User: The target is a plasmid stabilization protein from Gammaproteobacteria, and the binder is a nanobody.

Target: MANYLVQKAASFRLDEIYQYSLNQWGEKKAKVYISELFDTFSTIEKNKLLSRSIPSEFSVRGYYYQHKKHFVYWKYLKSGEIGIVTILHQRMHQLKHFKNLPVV

Starting nanobody: QVQLVESGGGLVQAGGSLRLSCAASGYPFSSLAFGWYRQAPGKERELVAGIIEDIDGIYYADSVKGRFTISRDNAKNTVYLQMNSLKPEDTAVYYCAAVPIAIPGEQYWGQGTQVTVSS

Co-folded model of the target and the binder:
């Protein structure tokens, strides 16, 4: 049983990433990349120390972990489980003015 | 192409309030993160407030924290900046900006709206 929950925003981002990848590289590569993102969620859950904390000035407690072109943002839920909050593209994270934007 | 149209700027006395609006079109609104930037004469453009999702992922610059509130209305495809307790130092051209959250894309900019706070 998975010890993480994919929140609504992250689920919507996964669908956007799939559709973009499908249009750019075809179904095979799109499915592989989505599978890699789910593998990343499992890696985060099992190895929380690999993640970095979000700076406190953003009023959001949480963490992030990079997989290839994406930053996976997550937080602890009240249950003690982790929630996958959203997924940001690295270009957004690399923009000078958004470099330190928090997870949603 | 994403189009962003700001409105709501103007002249206001110190201590007053204004609400800026940014209407977005040409791209799925819920797929965009938004920011309000400002640029005073002779200064670099600075991020004032940002919003990635509806409720979570909100950022404010220290200079406006507690006075400004960013929000988004997905039904109206509009982002707002409520500016309260305005100071002469808030005088600037205010720009709305947008960038795709989860896929590659460039940052888009509006035309800007002037805010002038008189003492």
């Amino acid at each position: 049983m998975a010890n993480y929950l994919v929140q609504k925003a992250a689920s919507f981002r996964l669908d956007e990433i799939y559709q973009y990848s499908l249009n750019q590289w075809g179904e095979k590569k799109a499915k592989v990349y989505i599978s890699e993102l789910f593998d990343t969620f499992s890696t985060i859950e099992k190895n929380k120390l690999l993640s970095r904390s979000i700076p406190s000035e953003f009023s959001v407690r949480g963490y992030y972990y990079q997989h290839k072109k994406h930053f996976v943002y997550w937080k602890y839920l009240k249950s003690g489980e982790i929630g996958i909050v959203t997924i940001l593209h690295q270009r957004m994270h690399q923009l000078k003015h958004f470099k330190n934007l928090p997870v949603v | 192409q994403v189009q962003l149209v700001e409105s709501g700027g103007g002249l206001v006395q110190a201590g007053g309030s204004l609400r800026l609006s940014c209407a977005a079109s040409g791209y799925p609104f819920s797929s965009l993160a938004f920011g309000w930037y400002r640029q005073a004469p002779g200064k670099e453009r600075e991020l004032v407030a940002g919003i990635i999702e509806d409720i979570d992922g909100i950022y404010y610059a220290d200079s406006v924290k507690g006075r400004f509130t960013i929000s988004r209305d997905n039904a109206k495809n509009t982002v707002y900046l409520q500016m309260n307790s305005l100071k002469p130092e808030d005088t600037a051209v205010y720009y709305c900006a947008a960038v795709p959250i989860a896929i590659p894309g460039e940052q888009y900019w509006g035309q800007g709206t002037q805010v002038t706070v008189s003492s």

How does the starting design sit?

Model: Its CDR3 lies against target R13, I17, Y20, H89, M92 and F98. CDR1 hydrogen-bonds to target R13 and E16, while CDR2 meets R13, T86, L88 and M92. Numbering is sequential along each chain, not an antibody scheme. All structures and outcomes here are computed, not measured, with each effect judged by comparing predicted interfaces. Each variant is built on the reference, the best design so far.

User: What does I to R at position 52 do?

Model: It is predicted to weaken binding greatly. Binder I52 in CDR2 rests on target L88 and M92, and with arginine no reliable pose emerges. A charged group probably suits this greasy patch poorly.

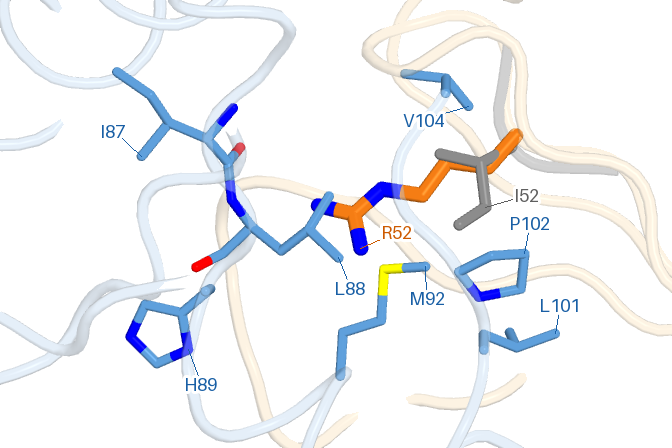
I to R at position 52, overlaid on the reference pose near target L88 and M92, with the old side chain gray, the new one orange and target residues blue. Each close-up shows one of several predicted models, with close polar atoms joined by dashes; the text follows the consensus of the predictions, so the two can differ.

User: And I to N at position 103?

Model: Predicted binding is far weaker. This CDR3 isoleucine leans on target Y20, and the variant cannot be placed confidently. A small polar amide likely covers the aromatic ring less well.

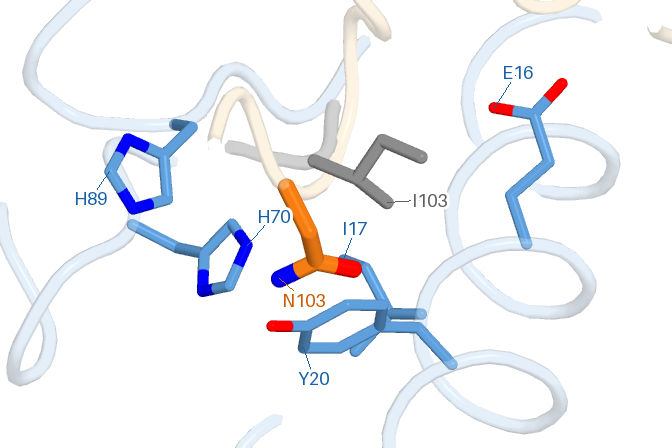
I to N at position 103, near target I17 and Y20.

User: What about I to F at position 101?

Model: This is expected to weaken binding sharply. Binder I101 touches target R13 and pairs its backbone with H89. Phenylalanine leaves the pose uncertain, perhaps because its ring is too bulky to preserve that pairing.

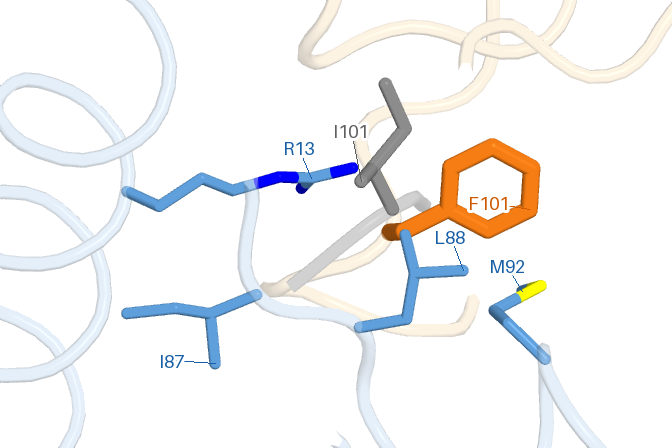
I to F at position 101, near target R13 and L88.

User: How does Y to R at position 59 fare?

Model: The prediction is a large loss of binding. Binder Y59 in CDR2 only grazes target F58, yet the variant has no dependable pose. So light a contact doesn't explain the drop.

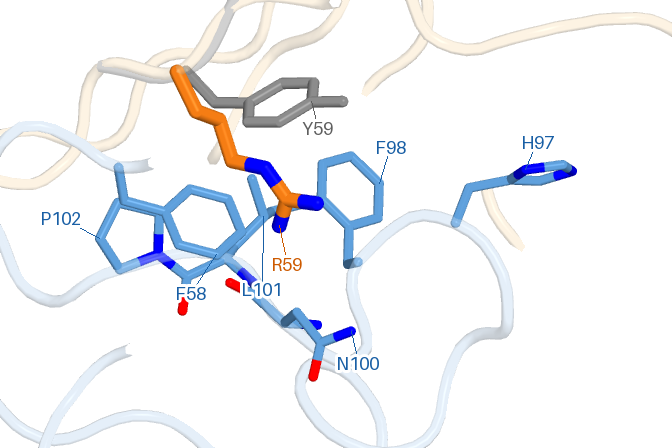
Y to R at position 59, overlaid on the reference pose near target F58.

User: And A to E at position 33?

Model: Modelled binding weakens severely. Binder A33 in CDR1 sits against target M92, and glutamate yields no trustworthy complex. It plausibly forces both bulk and charge into a tight nonpolar spot.

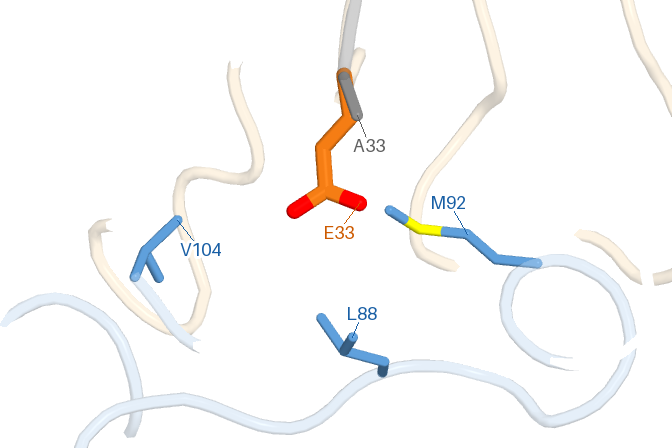
A to E at position 33, overlaid on the reference pose near target L88 and M92.

User: What happens with S to Q at position 31?

Model: It is predicted to weaken binding substantially. Binder S31 in CDR1 hydrogen-bonds to target E16. Glutamine can form such bonds too, but the pose becomes unreliable, suggesting that it is too long here.

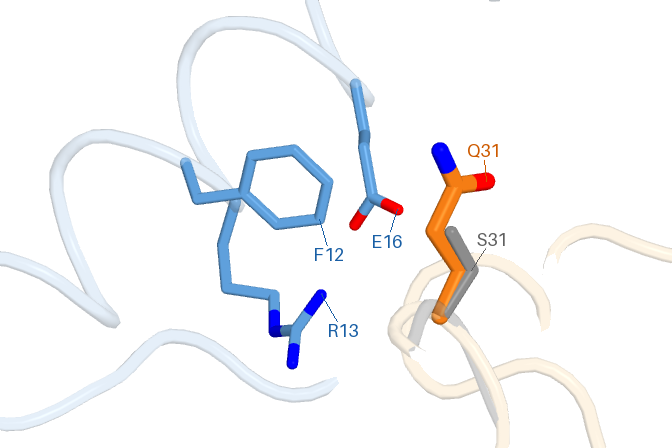
S to Q at position 31, overlaid on the reference pose near target R13 and E16.

User: What about D to S at position 56?

Model: Predicted binding stays about the same. Binder D56 in CDR2 has no consistent partner, while serine touches target V104, apparently too small a gain to matter.

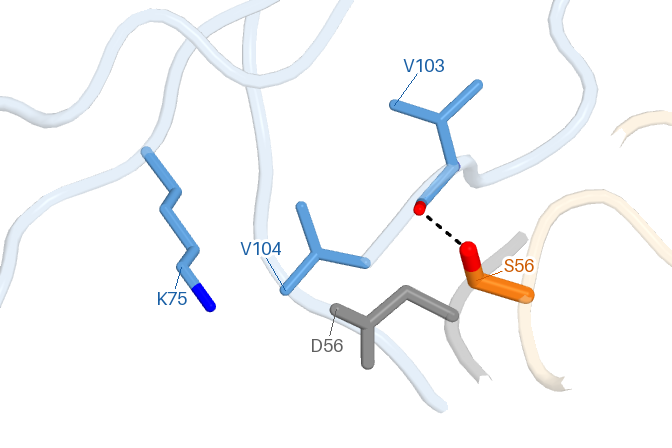
D to S at position 56, near target V104.

User: And S to A at position 31?

Model: Little change in binding is predicted. Alanine gives up the hydrogen bond and only brushes target R13 and E16, so that bond seems dispensable. Elsewhere, binder D54 replaces E53 as the partner of target R13 and T86 and reaches A9, while binder I52 leaves target L88.

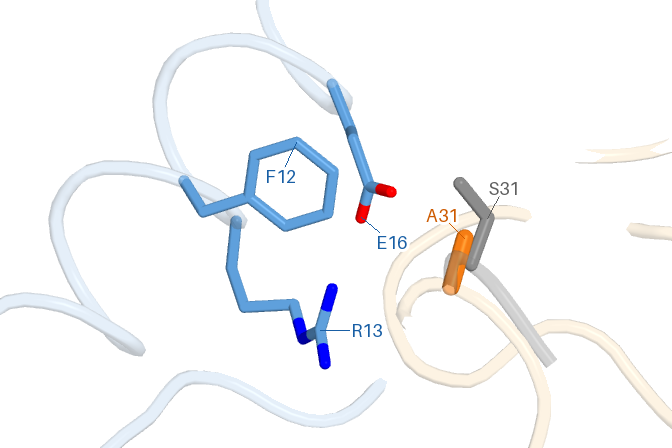
S to A at position 31, near target R13 and E16.

User: What does G to L at position 57 do?

Model: It is predicted to strengthen binding, and this variant becomes the reference. The CDR2 glycine hardly reaches target V60, whereas leucine packs against target F58, a hydrophobic pairing that probably helps. The pose also shifts, and binder D54 takes over E53's salt bridge to target R13 and hydrogen bond to T86.

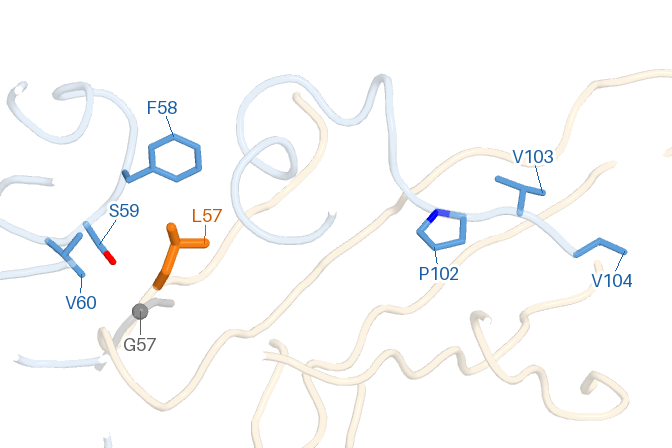
G to L at position 57, near target F58 and V60.

User: How about Q to E at position 107?

Model: Expected binding is essentially unchanged. In the new reference, binder Q107 in CDR3 has no stable contact, and glutamate touches target L95. Binder D54, I55 and Y59 also pick up target A9, V85 and F58 respectively, without evident benefit.

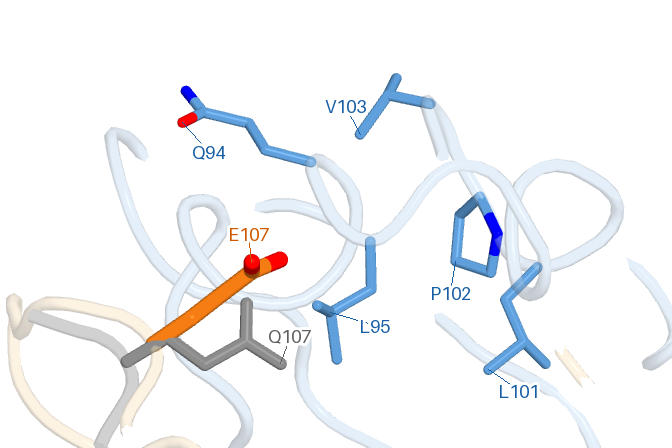
Q to E at position 107, near target L95.

User: And G to I at position 105?

Model: The prediction shows no real change in binding. Both residues hydrogen-bond to target R91 through the CDR3 backbone, which may be why the side chain matters little. A hydrogen bond to target R13 also passes from binder S30 to S31.

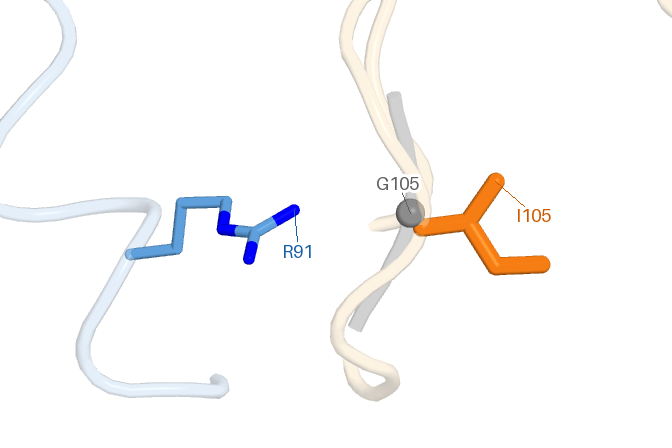
G to I at position 105, near target R91.

User: What about P to A at position 100?

Model: Modelled binding holds level. Either residue in this CDR3 position just skims target M92, so the proline ring seems to contribute little.

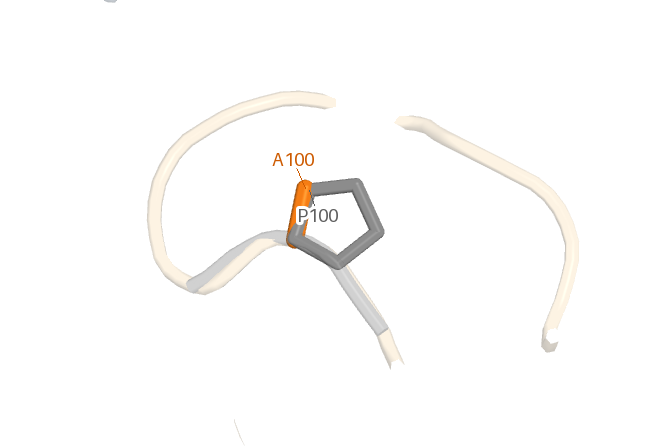
P to A at position 100, with no target residue close enough to be drawn.

User: And P to S at position 104?

Model: It leaves predicted binding much as it is. Serine keeps this CDR3 proline's contacts with target Y20 and H89, suggesting that the ring is not essential.

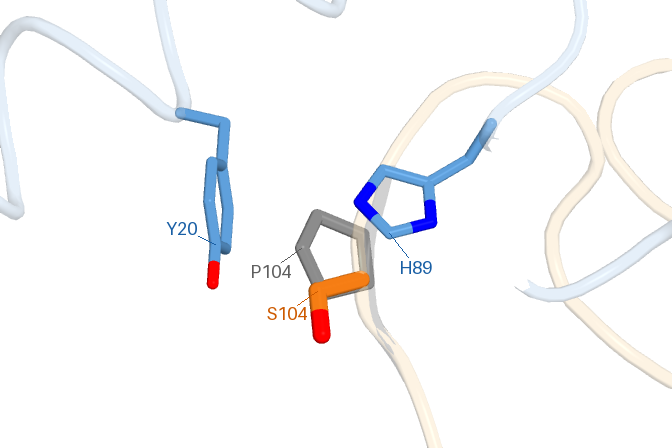
P to S at position 104, near target Y20 and H89.

User: What about P to Y at position 104?

Model: No appreciable difference in binding is predicted. Tyrosine keeps target H89 and trades Y20 for R91, so the position appears to accept large and small residues alike.

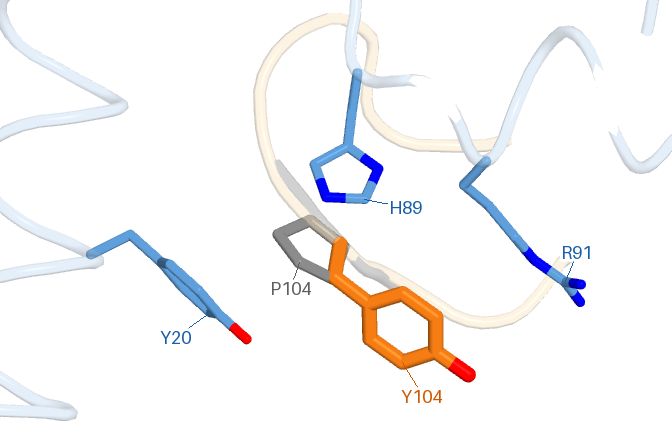
P to Y at position 104, near target Y20, H89 and R91.

User: What does D to W at position 56 do?

Model: Binding is predicted to strengthen, making this the reference, with L57 retained. Binder D56 offers only a backbone hydrogen bond to target S59, while tryptophan spreads over target I54, V60, Y73 and V85. Its broad ring likely covers this hydrophobic patch as serine could not, though the serine variant lacked L57.

The pose shifts as well. Binder E53 reclaims target R13 and T86 from D54, binder I52 reaches target K96, and binder L47 loses target F98.

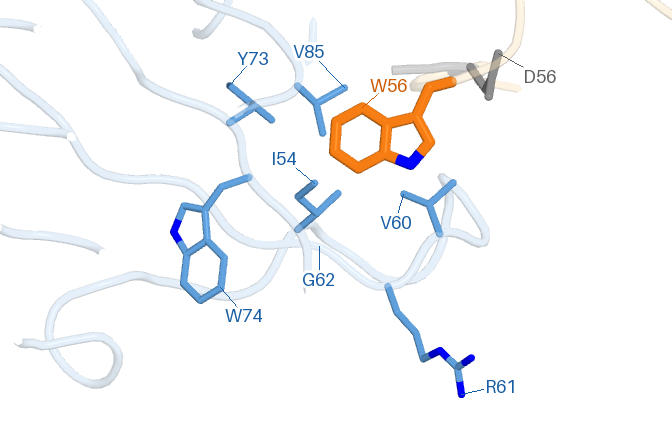
D to W at position 56, near target I54, V60, Y73 and V85.

User: And S to N at position 31?

Model: This substitution is predicted to weaken binding. Asparagine still touches target E16, but hydrogen-bonds to R13 instead. Since alanine tolerates losing the E16 bond and glutamine fares poorly, size is the likelier problem, although those variants used an earlier reference.

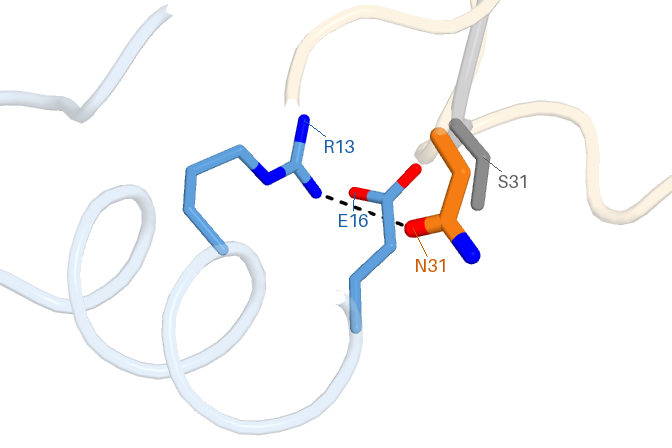
S to N at position 31, near target R13 and E16.

User: Which design is best overall?

Model: The one carrying G to L at position 57 and D to W at position 56. It has a confidently modelled interface and is predicted to bind far more strongly than the start. Here binder L57 lies on target I54 and Y73, and binder Y59 on target E57 and F58.

Final nanobody: QVQLVESGGGLVQAGGSLRLSCAASGYPFSSLAFGWYRQAPGKERELVAGIIEDIWLIYYADSVKGRFTISRDNAKNTVYLQMNSLKPEDTAVYYCAAVPIAIPGEQYWGQGTQVTVSS

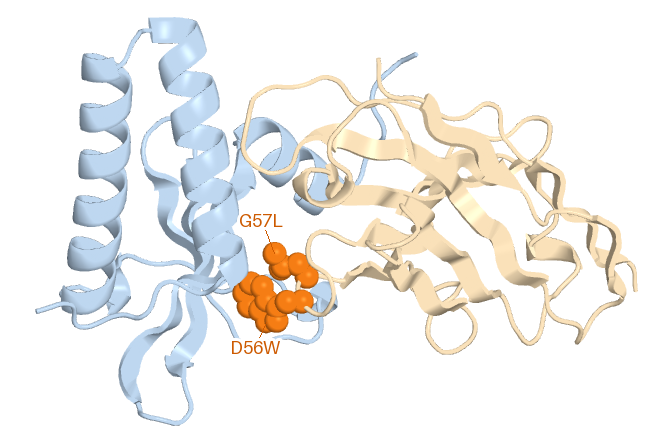
The final complex, with the target pale blue, the binder pale orange and the side chains that differ from the start as orange spheres.

User: What does this target want from a binder?

Model: The predictions favor large hydrophobic residues at binder positions 56 and 57, covering the patch around target I54, V60, Y73 and V85. They favor keeping binder A33 and I52 against target M92, I101 with its backbone paired to target H89, I103 on target Y20, and Y59 beside target F58. An acidic residue at binder position 53 or 54 repeatedly pairs with target R13, though no substitution tests its importance.

Binder position 31 does best small, as serine or alanine, while 100, 104, 105 and 107 tolerate the substitutions tried. The predictions argue against charge at 33 and 52, arginine at 59, a bulky ring at 101, and amide side chains at 31 and 103.